# Designing a minibinder for a Sphingomonas DUF2251 domain-containing protein

Target sequence: MPHHFAVIDIYESAIQSKGQFGVVFKRDDESAYFYLLDMHKPAGNAIIAALDVGPAISVRSDAPVRVRWSEVSSVAGLFVGDVLTAIFETHSDEPKGRFVMHEDFRLF

Starting binder: MPELPLTAEDLLAAMDDRGSDEIEVIFLYVEGGEPRLYRALFERDFDPDSPILVEADGAIEEIDADNARIPQVFPRRR

Predicted starting complex, target first:
């Protein structure tokens, strides 16, 4: 029987409790990306931002990766080994992923 | 109401466009008022009449097409 859903990638996802935004972390042999999805966009066009997190992941290749939302701040975070590493901010005029600054640790 | 917008033809075309025999799709799935994101892998020899099986939180689940929304094919890698 074919493997229609067999997955060899590392994959983590979280959807905002309001259901409008989601984030996905996807890692395969060649790349690691942190994606922001807007579920109000048409099908096939939900990704509204992407951040190449490969460099940040490669130095901690064995560390677990998690994604989650800070519901107070409408901010999604990527955590590598329990260390906040990258964020998406959905309340900005142009949501872009970025690597964290020290001040960002307060968002969670 | 909306069917999966990724028909067999859509999946095969996306595989051809990427030069791949596999394609990865993410779905928004809503059951019981709780939205969830699921991921499915389709291979070129998939059976379009079979139920769609997805993995979420380490479990295999059958997705109900009437509750699946906003399929997203991941961008092509280099």
């Amino acid at each position: 029987m074919p493997h229609h859903f067999a997955v060899i990638d590392i994959y983590e996802s979280a959807i905002q409790s309001k259901g409008q935004f989601g984030v996905v972390f996807k890692r395969d042999d060649e790349s690691a990306y942190f994606y922001l999805l807007d579920m109000h966009k048409p099908a096939g066009n939900a990704i509204i931002a992407a951040l190449d997190v490969g460099p940040a992941i490669s130095v901690r290749s064995d560390a677990p990766v998690r994604v989650r939302w800070s519901e107070v701040s409408s901010v999604a975070g990527l955590f590598v080994g329990d260390v906040l590493t990258a964020i998406f901010e959905t309340h900005s005029d142009e949501p872009k992923g970025r690597f964290v600054m020290h001040e960002d640790f307060r968002l969670f | 109401m909306p069917e999966l917008p990724l028909t067999a033809e859509d999946l095969l075309a996306a595989m051809d466009d990427r030069g791949s025999d596999e394609i990865e799709v993410i779905f928004l799935y809503v059951e019981g008022g709780e939205p969830r994101l699921y991921r499915a892998l389709f291979e070129r020899d998939f059976d379009p009449d079979s139920p769609i099986l997805v993995e979420a939180d380490g479990a295999i689940e059958e997705i109900d097409a009437d509750n699946a929304r906003i399929p997203q094919v991941f961008p092509r890698r280099r």

All structures and changes in binding described here are computed, not measured.

## The target's Gly44 loop

Is this binder improved by Pro71Leu? It appears so, with a large gain in predicted binding. In binder strand 5, Pro71 makes a backbone hydrogen bond with target Gly44. Leucine extends that pairing to target Asn45 and Ala46 and rests against target Leu37, Met39 and Ala46, while the pose shifts. Proline lacks a backbone NH, so restoring one may help the chains pair. This mutant becomes the best design so far.

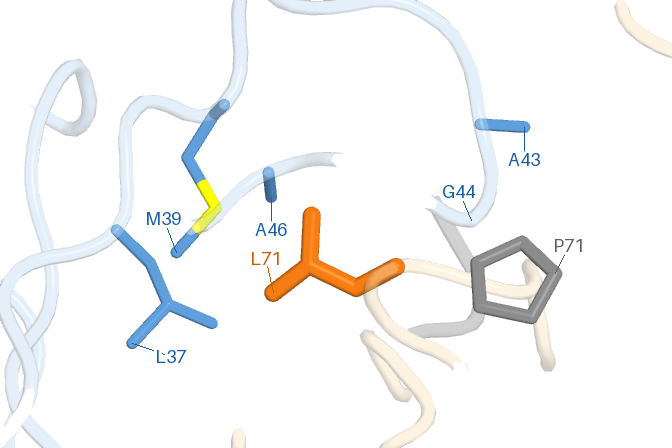
Pro71Leu near target Leu37, Met39, Gly44 and Ala46, with the old side chain gray, the new one orange and target residues blue. The close-ups each come from a single predicted structure, whose polar contacts are dashed; the text goes by what most predictions agree on, which may be fewer bonds.

If we introduce Arg18Phe, does binding go down? Yes, it is predicted to drop. From binder helix 1, Arg18 hydrogen-bonds to target Asn45 and the backbone of Gly44. Phenylalanine's ring cannot donate such bonds and finds no lasting contact. Binder Gln72 and Val73 also lose their bonds to target Gly44, suggesting that arginine helps steady this region. Arg18 stays.

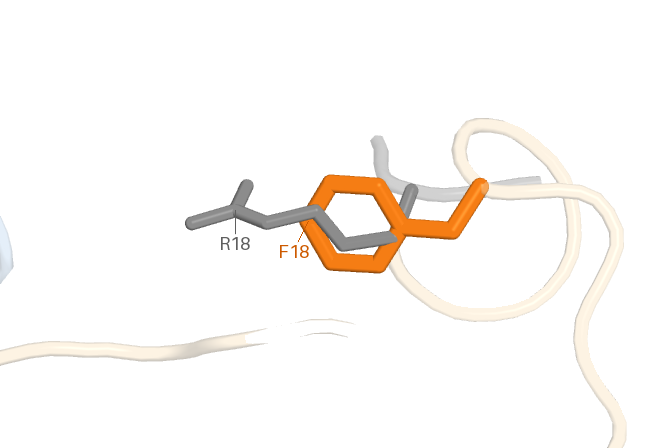
Arg18Phe, with the old binder laid onto the new pose and no target residue near enough to draw.

## The target's strand surface

Is Pro35Ile worth making? Probably not; binding is predicted to fall. Pro35, in binder strand 2, touches target Ile15. Isoleucine contacts target Ser13, Ile15, Val24, Leu37 and Met39 and makes a backbone hydrogen bond to Tyr11, but the binder now sits in a different pose. Broader contact in another arrangement need not mean a better fit, and proline is kept.

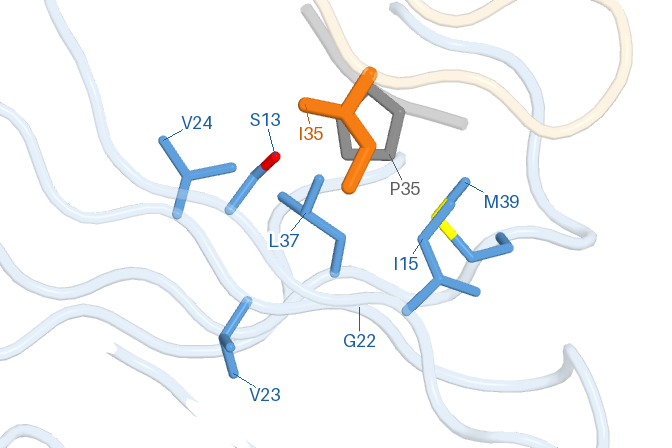
Pro35Ile near target Ser13, Ile15, Val24, Leu37 and Met39, with the old binder laid onto the new pose.

Does Phe74Ile raise, lower or preserve binding? It lowers predicted binding sharply. Phe74, in binder strand 5, lies against target Lys26, Tyr35 and Ile47. With isoleucine, the binder cannot be placed reliably, so its new contacts are unknown. A broad aromatic ring probably spans this patch in a way that a shorter, branched side chain cannot. Phe74 is retained.

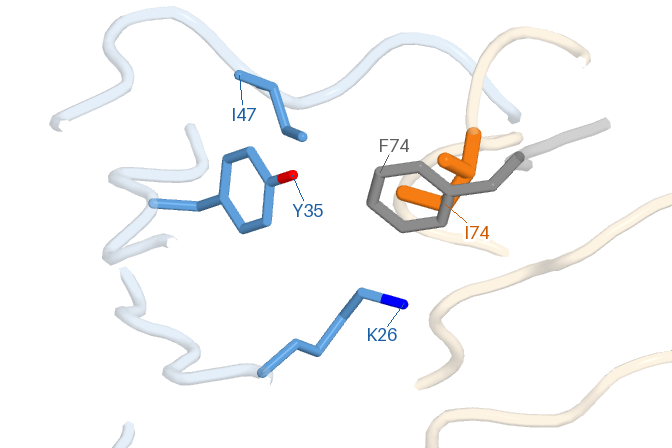
Phe74Ile near target Lys26, Tyr35 and Ile47, with the mutant laid onto the earlier design's pose.

Does Glu22His/Phe74Ala improve complementarity with the target? No, predicted binding is far worse. Glu22, in binder strand 1, has no stable target contact to lose, whereas alanine at 74 removes the ring that covers target Lys26, Tyr35 and Ile47. Again no dependable pose emerges. The previous mutant makes the missing ring the likely cause, though histidine is not tested alone. Neither replacement is kept.

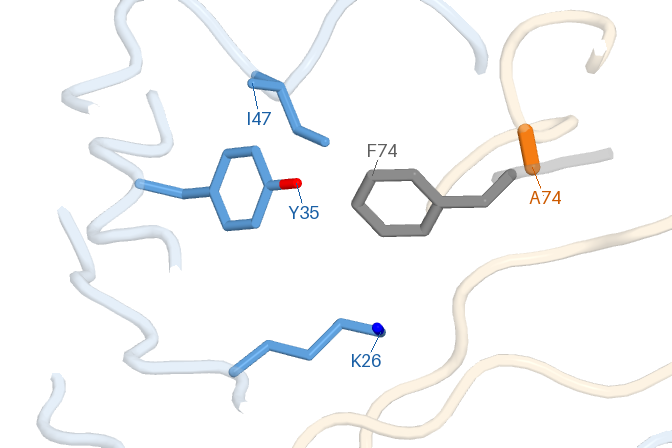
Phe74Ala beside target Lys26, Tyr35 and Ile47.

Is the binder improved by Arg39Asn? It appears not; predicted binding worsens. Arg39, in binder strand 2, lies against target Phe5 and Tyr11, with its charge near the similarly positive Lys26. Asparagine removes that possible repulsion but reaches only Tyr11, and binder Glu55 also leaves target Phe5. Arginine's reach seems to outweigh its awkward neighbor, so it stays.

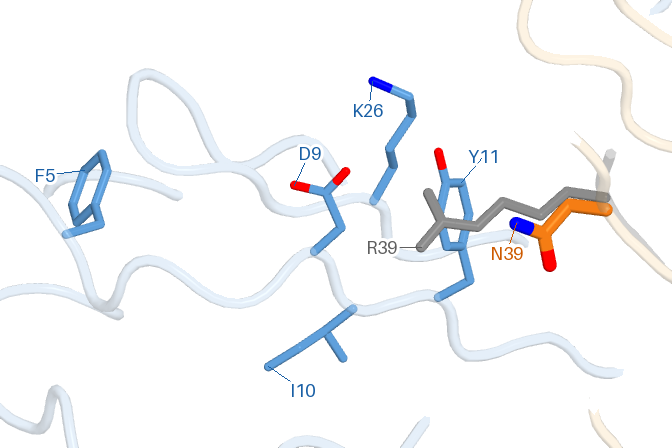
Arg39Asn among target Phe5, Asp9, Tyr11 and Lys26.

If we introduce Leu37Val, does binding go down? Yes, a drop is predicted. In strand 2, the binder's Leu37 makes backbone hydrogen bonds to target Tyr11 and Ser13 and nestles against Ser13, Ile15 and Met39. Valine keeps only the packing on Ser13, and the pose shifts. It is probably too short to fill this largely hydrophobic site while holding the strand in place. Leucine remains.

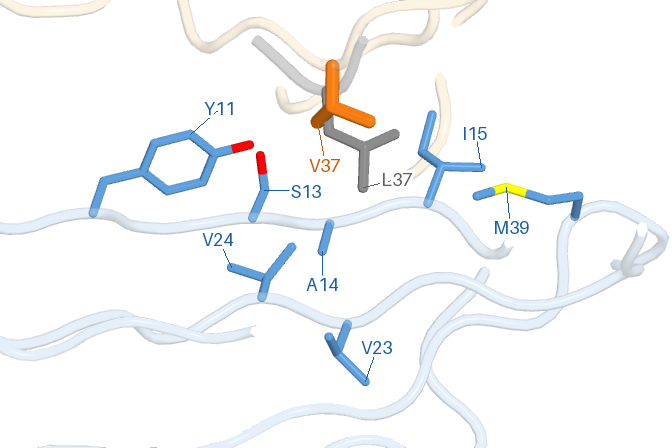
Leu37Val near target Tyr11, Ser13, Ile15, Val24 and Met39.

## Around target Lys26 and Tyr11

Is Glu24Phe/Leu28His/Glu43Thr worth making? Probably not; weaker binding is expected. In binder strand 1, Glu24 touches target Phe5 and forms a salt bridge with Lys26. Phenylalanine leans on target Asp9 and Lys26 but offers no opposite charge. His28, in the same strand, touches target Met39 as leucine does, and position 43 in strand 2 stays out of steady contact. The lost salt bridge is a plausible cause, though it is not isolated. All three are set aside.

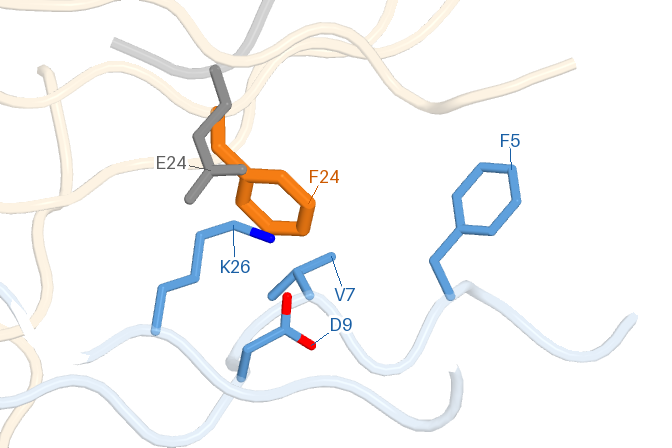
Glu24Phe near target Phe5, Val7, Asp9 and Lys26.

Does Glu22Val/Glu24Lys/Leu41Gln raise, lower or preserve binding? It greatly lowers predicted binding, leaving no trustworthy pose. Binder Glu22 has no regular partner, but Lys24 puts a positive charge where glutamate pairs with target Lys26. In binder strand 2, polar Gln41 replaces a leucine that rests on target Phe5. Charge repulsion could explain the result, but the effects cannot be separated. None is carried forward.

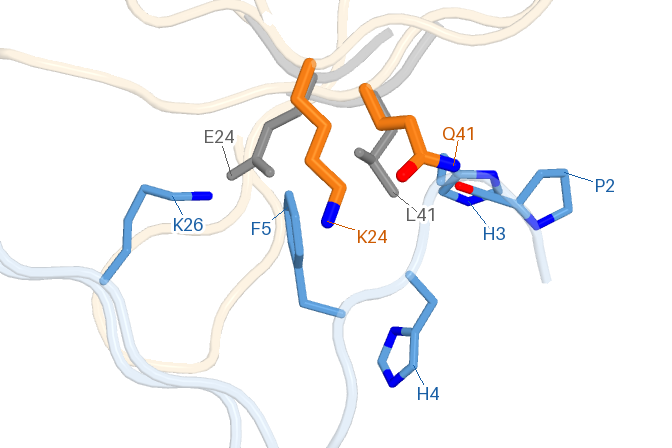
Glu24Lys and Leu41Gln near target His3, Phe5 and Lys26, with the mutant laid onto the earlier design's pose.

Does Tyr38Leu improve complementarity with the target? Yes, predicted binding improves. Both tyrosine and leucine at this position in binder strand 2 only graze target Tyr11, and the one other change is that binder Glu55 stops touching target Phe5. The contacts do not explain the gain. This mutant is now the best design so far.

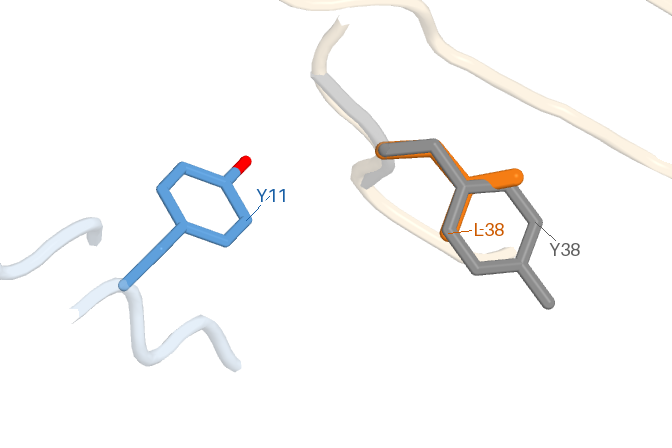
Tyr38Leu beside target Tyr11.

## Either side of target Met39

Is the binder improved by Arg39Phe/Leu71Phe? It appears not; predicted binding worsens greatly. Phe39 keeps arginine's contacts with target Phe5 and Tyr11 and also lies against Lys26. Phe71 touches target Leu37, Met39 and Ala46 as leucine does, but its backbone pairs only with Gly44, losing Asn45 and Ala46. The pose shifts, and binder Arg18 releases the same target loop. A bulky ring at 71 may push the backbones apart, although Phe39 could also contribute. Both are rejected.

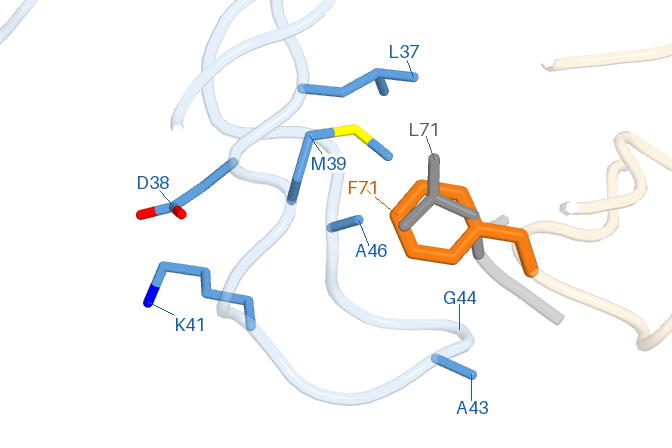
Leu71Phe near target Leu37, Met39, Gly44 and Ala46.

If we introduce Leu4Ser/Pro35Arg/Leu41Phe, does binding go down? No, it is predicted to go up. Arg35 keeps proline's contact with target Ile15 and adds hydrogen bonds to the backbone of Gln16 and Gly19. Phe41 gives up leucine's contacts with target His3 and Phe5 and merely brushes Asp9, while binder Arg39 gains a salt bridge with that aspartate. Position 4, in a binder loop, has no steady contact either way.

Arginine's hydrocarbon stem and polar tip seem suited to a site where a hydrophobic residue adjoins a loop, but no single replacement can be credited. All three enter the best design so far.

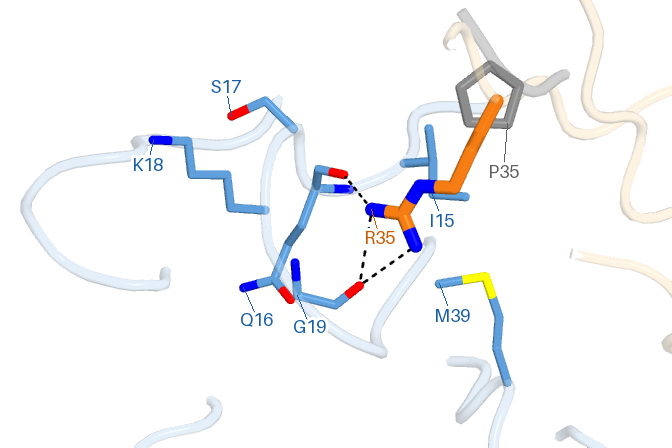
Pro35Arg near target Ile15, Gln16, Ser17 and Gly19.

## The binder's strands

Is Ile52Val worth making? Not for binding; essentially no change is expected. Neither residue at this position in binder strand 3 holds a contact with the target, and both are branched hydrophobic residues that suit a strand. The design keeps Ile52.

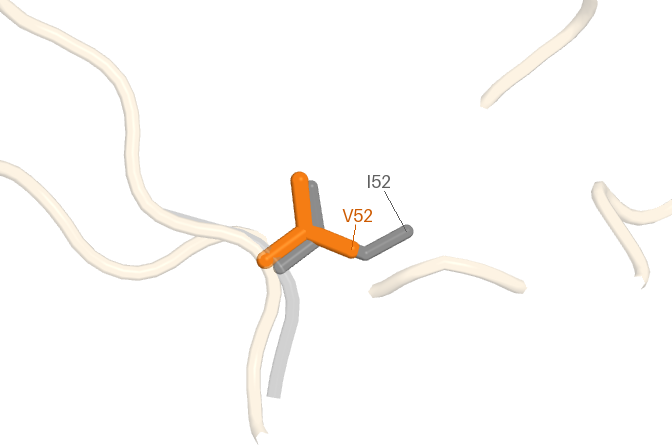
Ile52Val, with no target residue close enough to be drawn.

Does Leu38Lys/Arg69Leu/Leu71Met raise, lower or preserve binding? It lowers predicted binding. Lys38, like leucine, only skims target Tyr11. In binder strand 5, Leu69 cannot make arginine's hydrogen bond to the backbone of target Met39. Met71 preserves the backbone pairing with target Gly44, Asn45 and Ala46 but no longer touches target Leu37. Binder Arg35 also loses its bonds to target Gln16 and Gly19. The lost hydrogen bonds may matter, but the cause is not isolated, and the mutant is dropped.

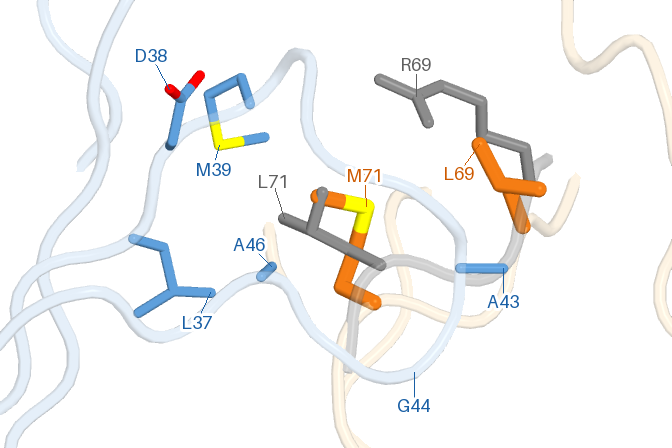
Leu71Met and Arg69Leu near target Leu37, Met39, Gly44 and Ala46.

Does Leu37Thr/Leu38Gln improve complementarity with the target? No, predicted binding worsens. Binder Thr37 still hydrogen-bonds to target Tyr11 and Ser13 and touches Ile15, but loses leucine's packing on Ser13 and Gly22. Gln38 makes fuller contact with target Tyr11, while binder Arg39 loses its salt bridge to target Asp9. The result echoes Leu37Val and suggests that short, branched residues fit poorly at 37, though glutamine may share the blame. Both leucines stay.

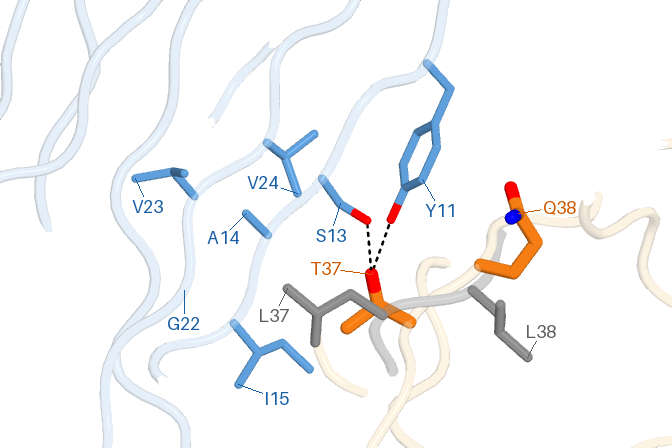
Leu37Thr and Leu38Gln near target Tyr11, Ser13, Ile15 and Gly22.

Is the binder improved by Glu43Ser? It appears not; predicted binding stays about the same. Neither glutamate nor serine at this position in binder strand 2 engages the target steadily, so removing the charge probably costs and gains little. Glu43 is left in place.

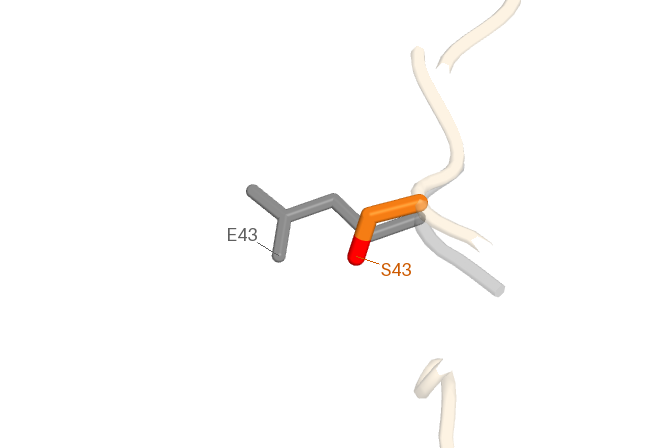
Glu43Ser, with no target residue within drawing range.

## The target loop from Gly44 to Ile47

If we introduce Gln72Glu, does binding go down? No, it is predicted to hold about steady. Gln72, in binder strand 5, hydrogen-bonds to the backbone of target Gly44, Ala46 and Ile47 and rests on Asn45 and Ile47. The similarly shaped glutamate keeps only the contacts with Ala46 and Ile47. Bonds from binder Arg18 to target Asn45 and binder Val73 to target Gly44 also lapse, so the network seems to tolerate some losses. Glutamine is retained.

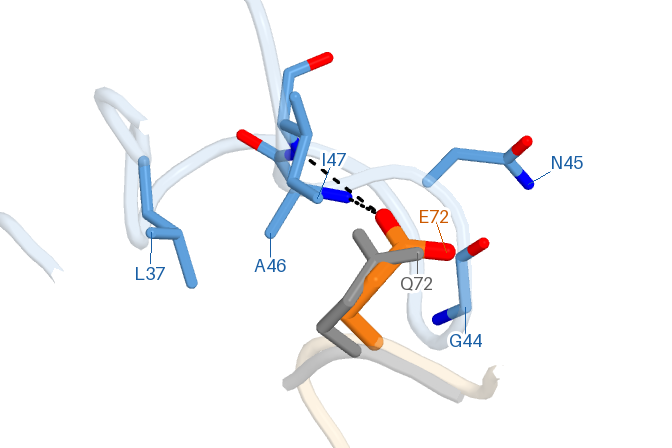
Gln72Glu near target Gly44, Asn45, Ala46 and Ile47.

Is Arg18Gly worth making? Probably not; binding is predicted to fall. Glycine has no side chain to replace arginine's hydrogen bonds to target Gly44 and Asn45, and binder Val73 loses its pairing with Gly44. Glycine can also loosen a helix, but the setback with phenylalanine points to the missing arginine bonds as the shared cause. Arg18 stays.

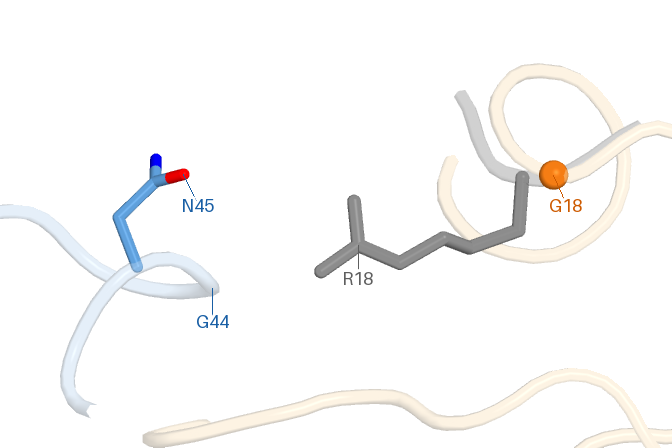
Arg18Gly near target Gly44 and Asn45.

Does Asp10Asn/Leu71Ala raise, lower or preserve binding? It raises predicted binding. Position 10, in binder helix 1, has no steady target contact before or after. Ala71 gives up leucine's packing on target Leu37 and Ala46 but keeps Met39 and the backbone pairing with Gly44, Asn45 and Ala46. Binder Arg35 moves its hydrogen bonding to the backbone of target Ser17. This suggests that the backbone at 71 matters more than side-chain bulk, although the gain cannot be assigned to either replacement. Both are kept.

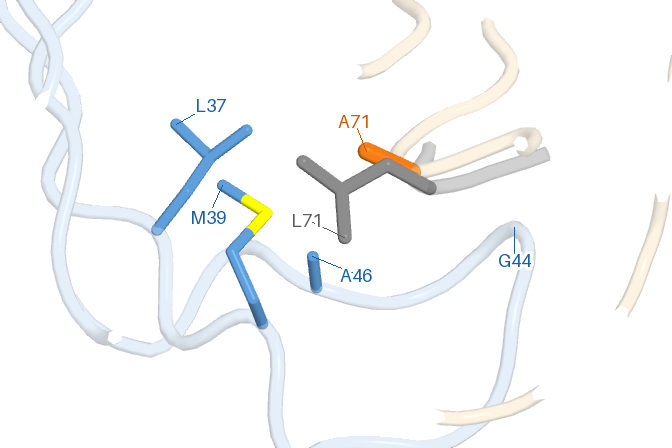
Leu71Ala near target Leu37, Met39, Gly44 and Ala46.

## What this target wants from a binder

That last mutant is the best design overall, carrying Leu4Ser/Asp10Asn/Pro35Arg/Tyr38Leu/Leu41Phe/Pro71Ala. It has a confidently modelled interface and is predicted to bind far better than the starting binder.

Final binder: MPESPLTAENLLAAMDDRGSDEIEVIFLYVEGGERRLLRAFFERDFDPDSPILVEADGAIEEIDADNARIAQVFPRRR

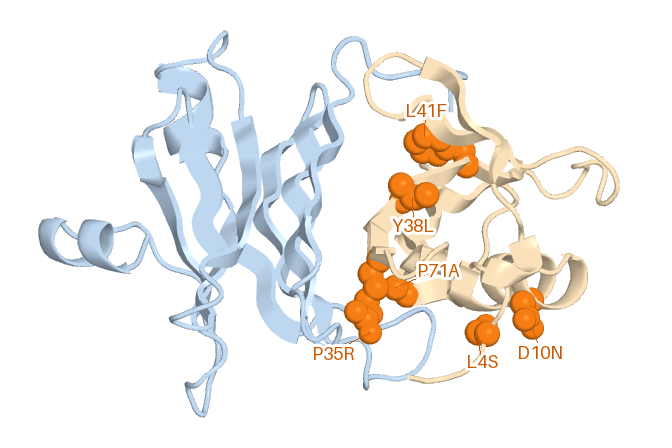
The whole final complex, with the target pale blue, the binder pale orange and side chains that differ from the start as orange spheres.

Along the target's Gly44 loop, the predictions favor backbone pairing from binder position 71, with alanine or leucine in place of proline. Binder Arg18 and Gln72 add hydrogen bonds to this loop, and glutamate is tolerated at 72. Nearby, they strongly favor the ring of binder Phe74 over target Lys26, Tyr35 and Ile47.

On the target's strands, the predictions favor binder Leu37 against Ile15 and Met39, with Ile26 and Leu28 supplying further hydrophobic contact, and the long Arg39 reaching target Tyr11 and Asp9. Leucine is preferred to tyrosine at 38, for reasons the contacts do not reveal. Binder Glu24 opposite target Lys26 and binder Arg35 beside target Ile15 also look favorable, though that evidence comes from combined replacements.

The predictions argue against smaller side chains at binder positions 37, 39 and 74, isoleucine at 35, and removing Arg18. More tentatively, they disfavor a bulky ring at 71 and loss or reversal of the negative charge at 24.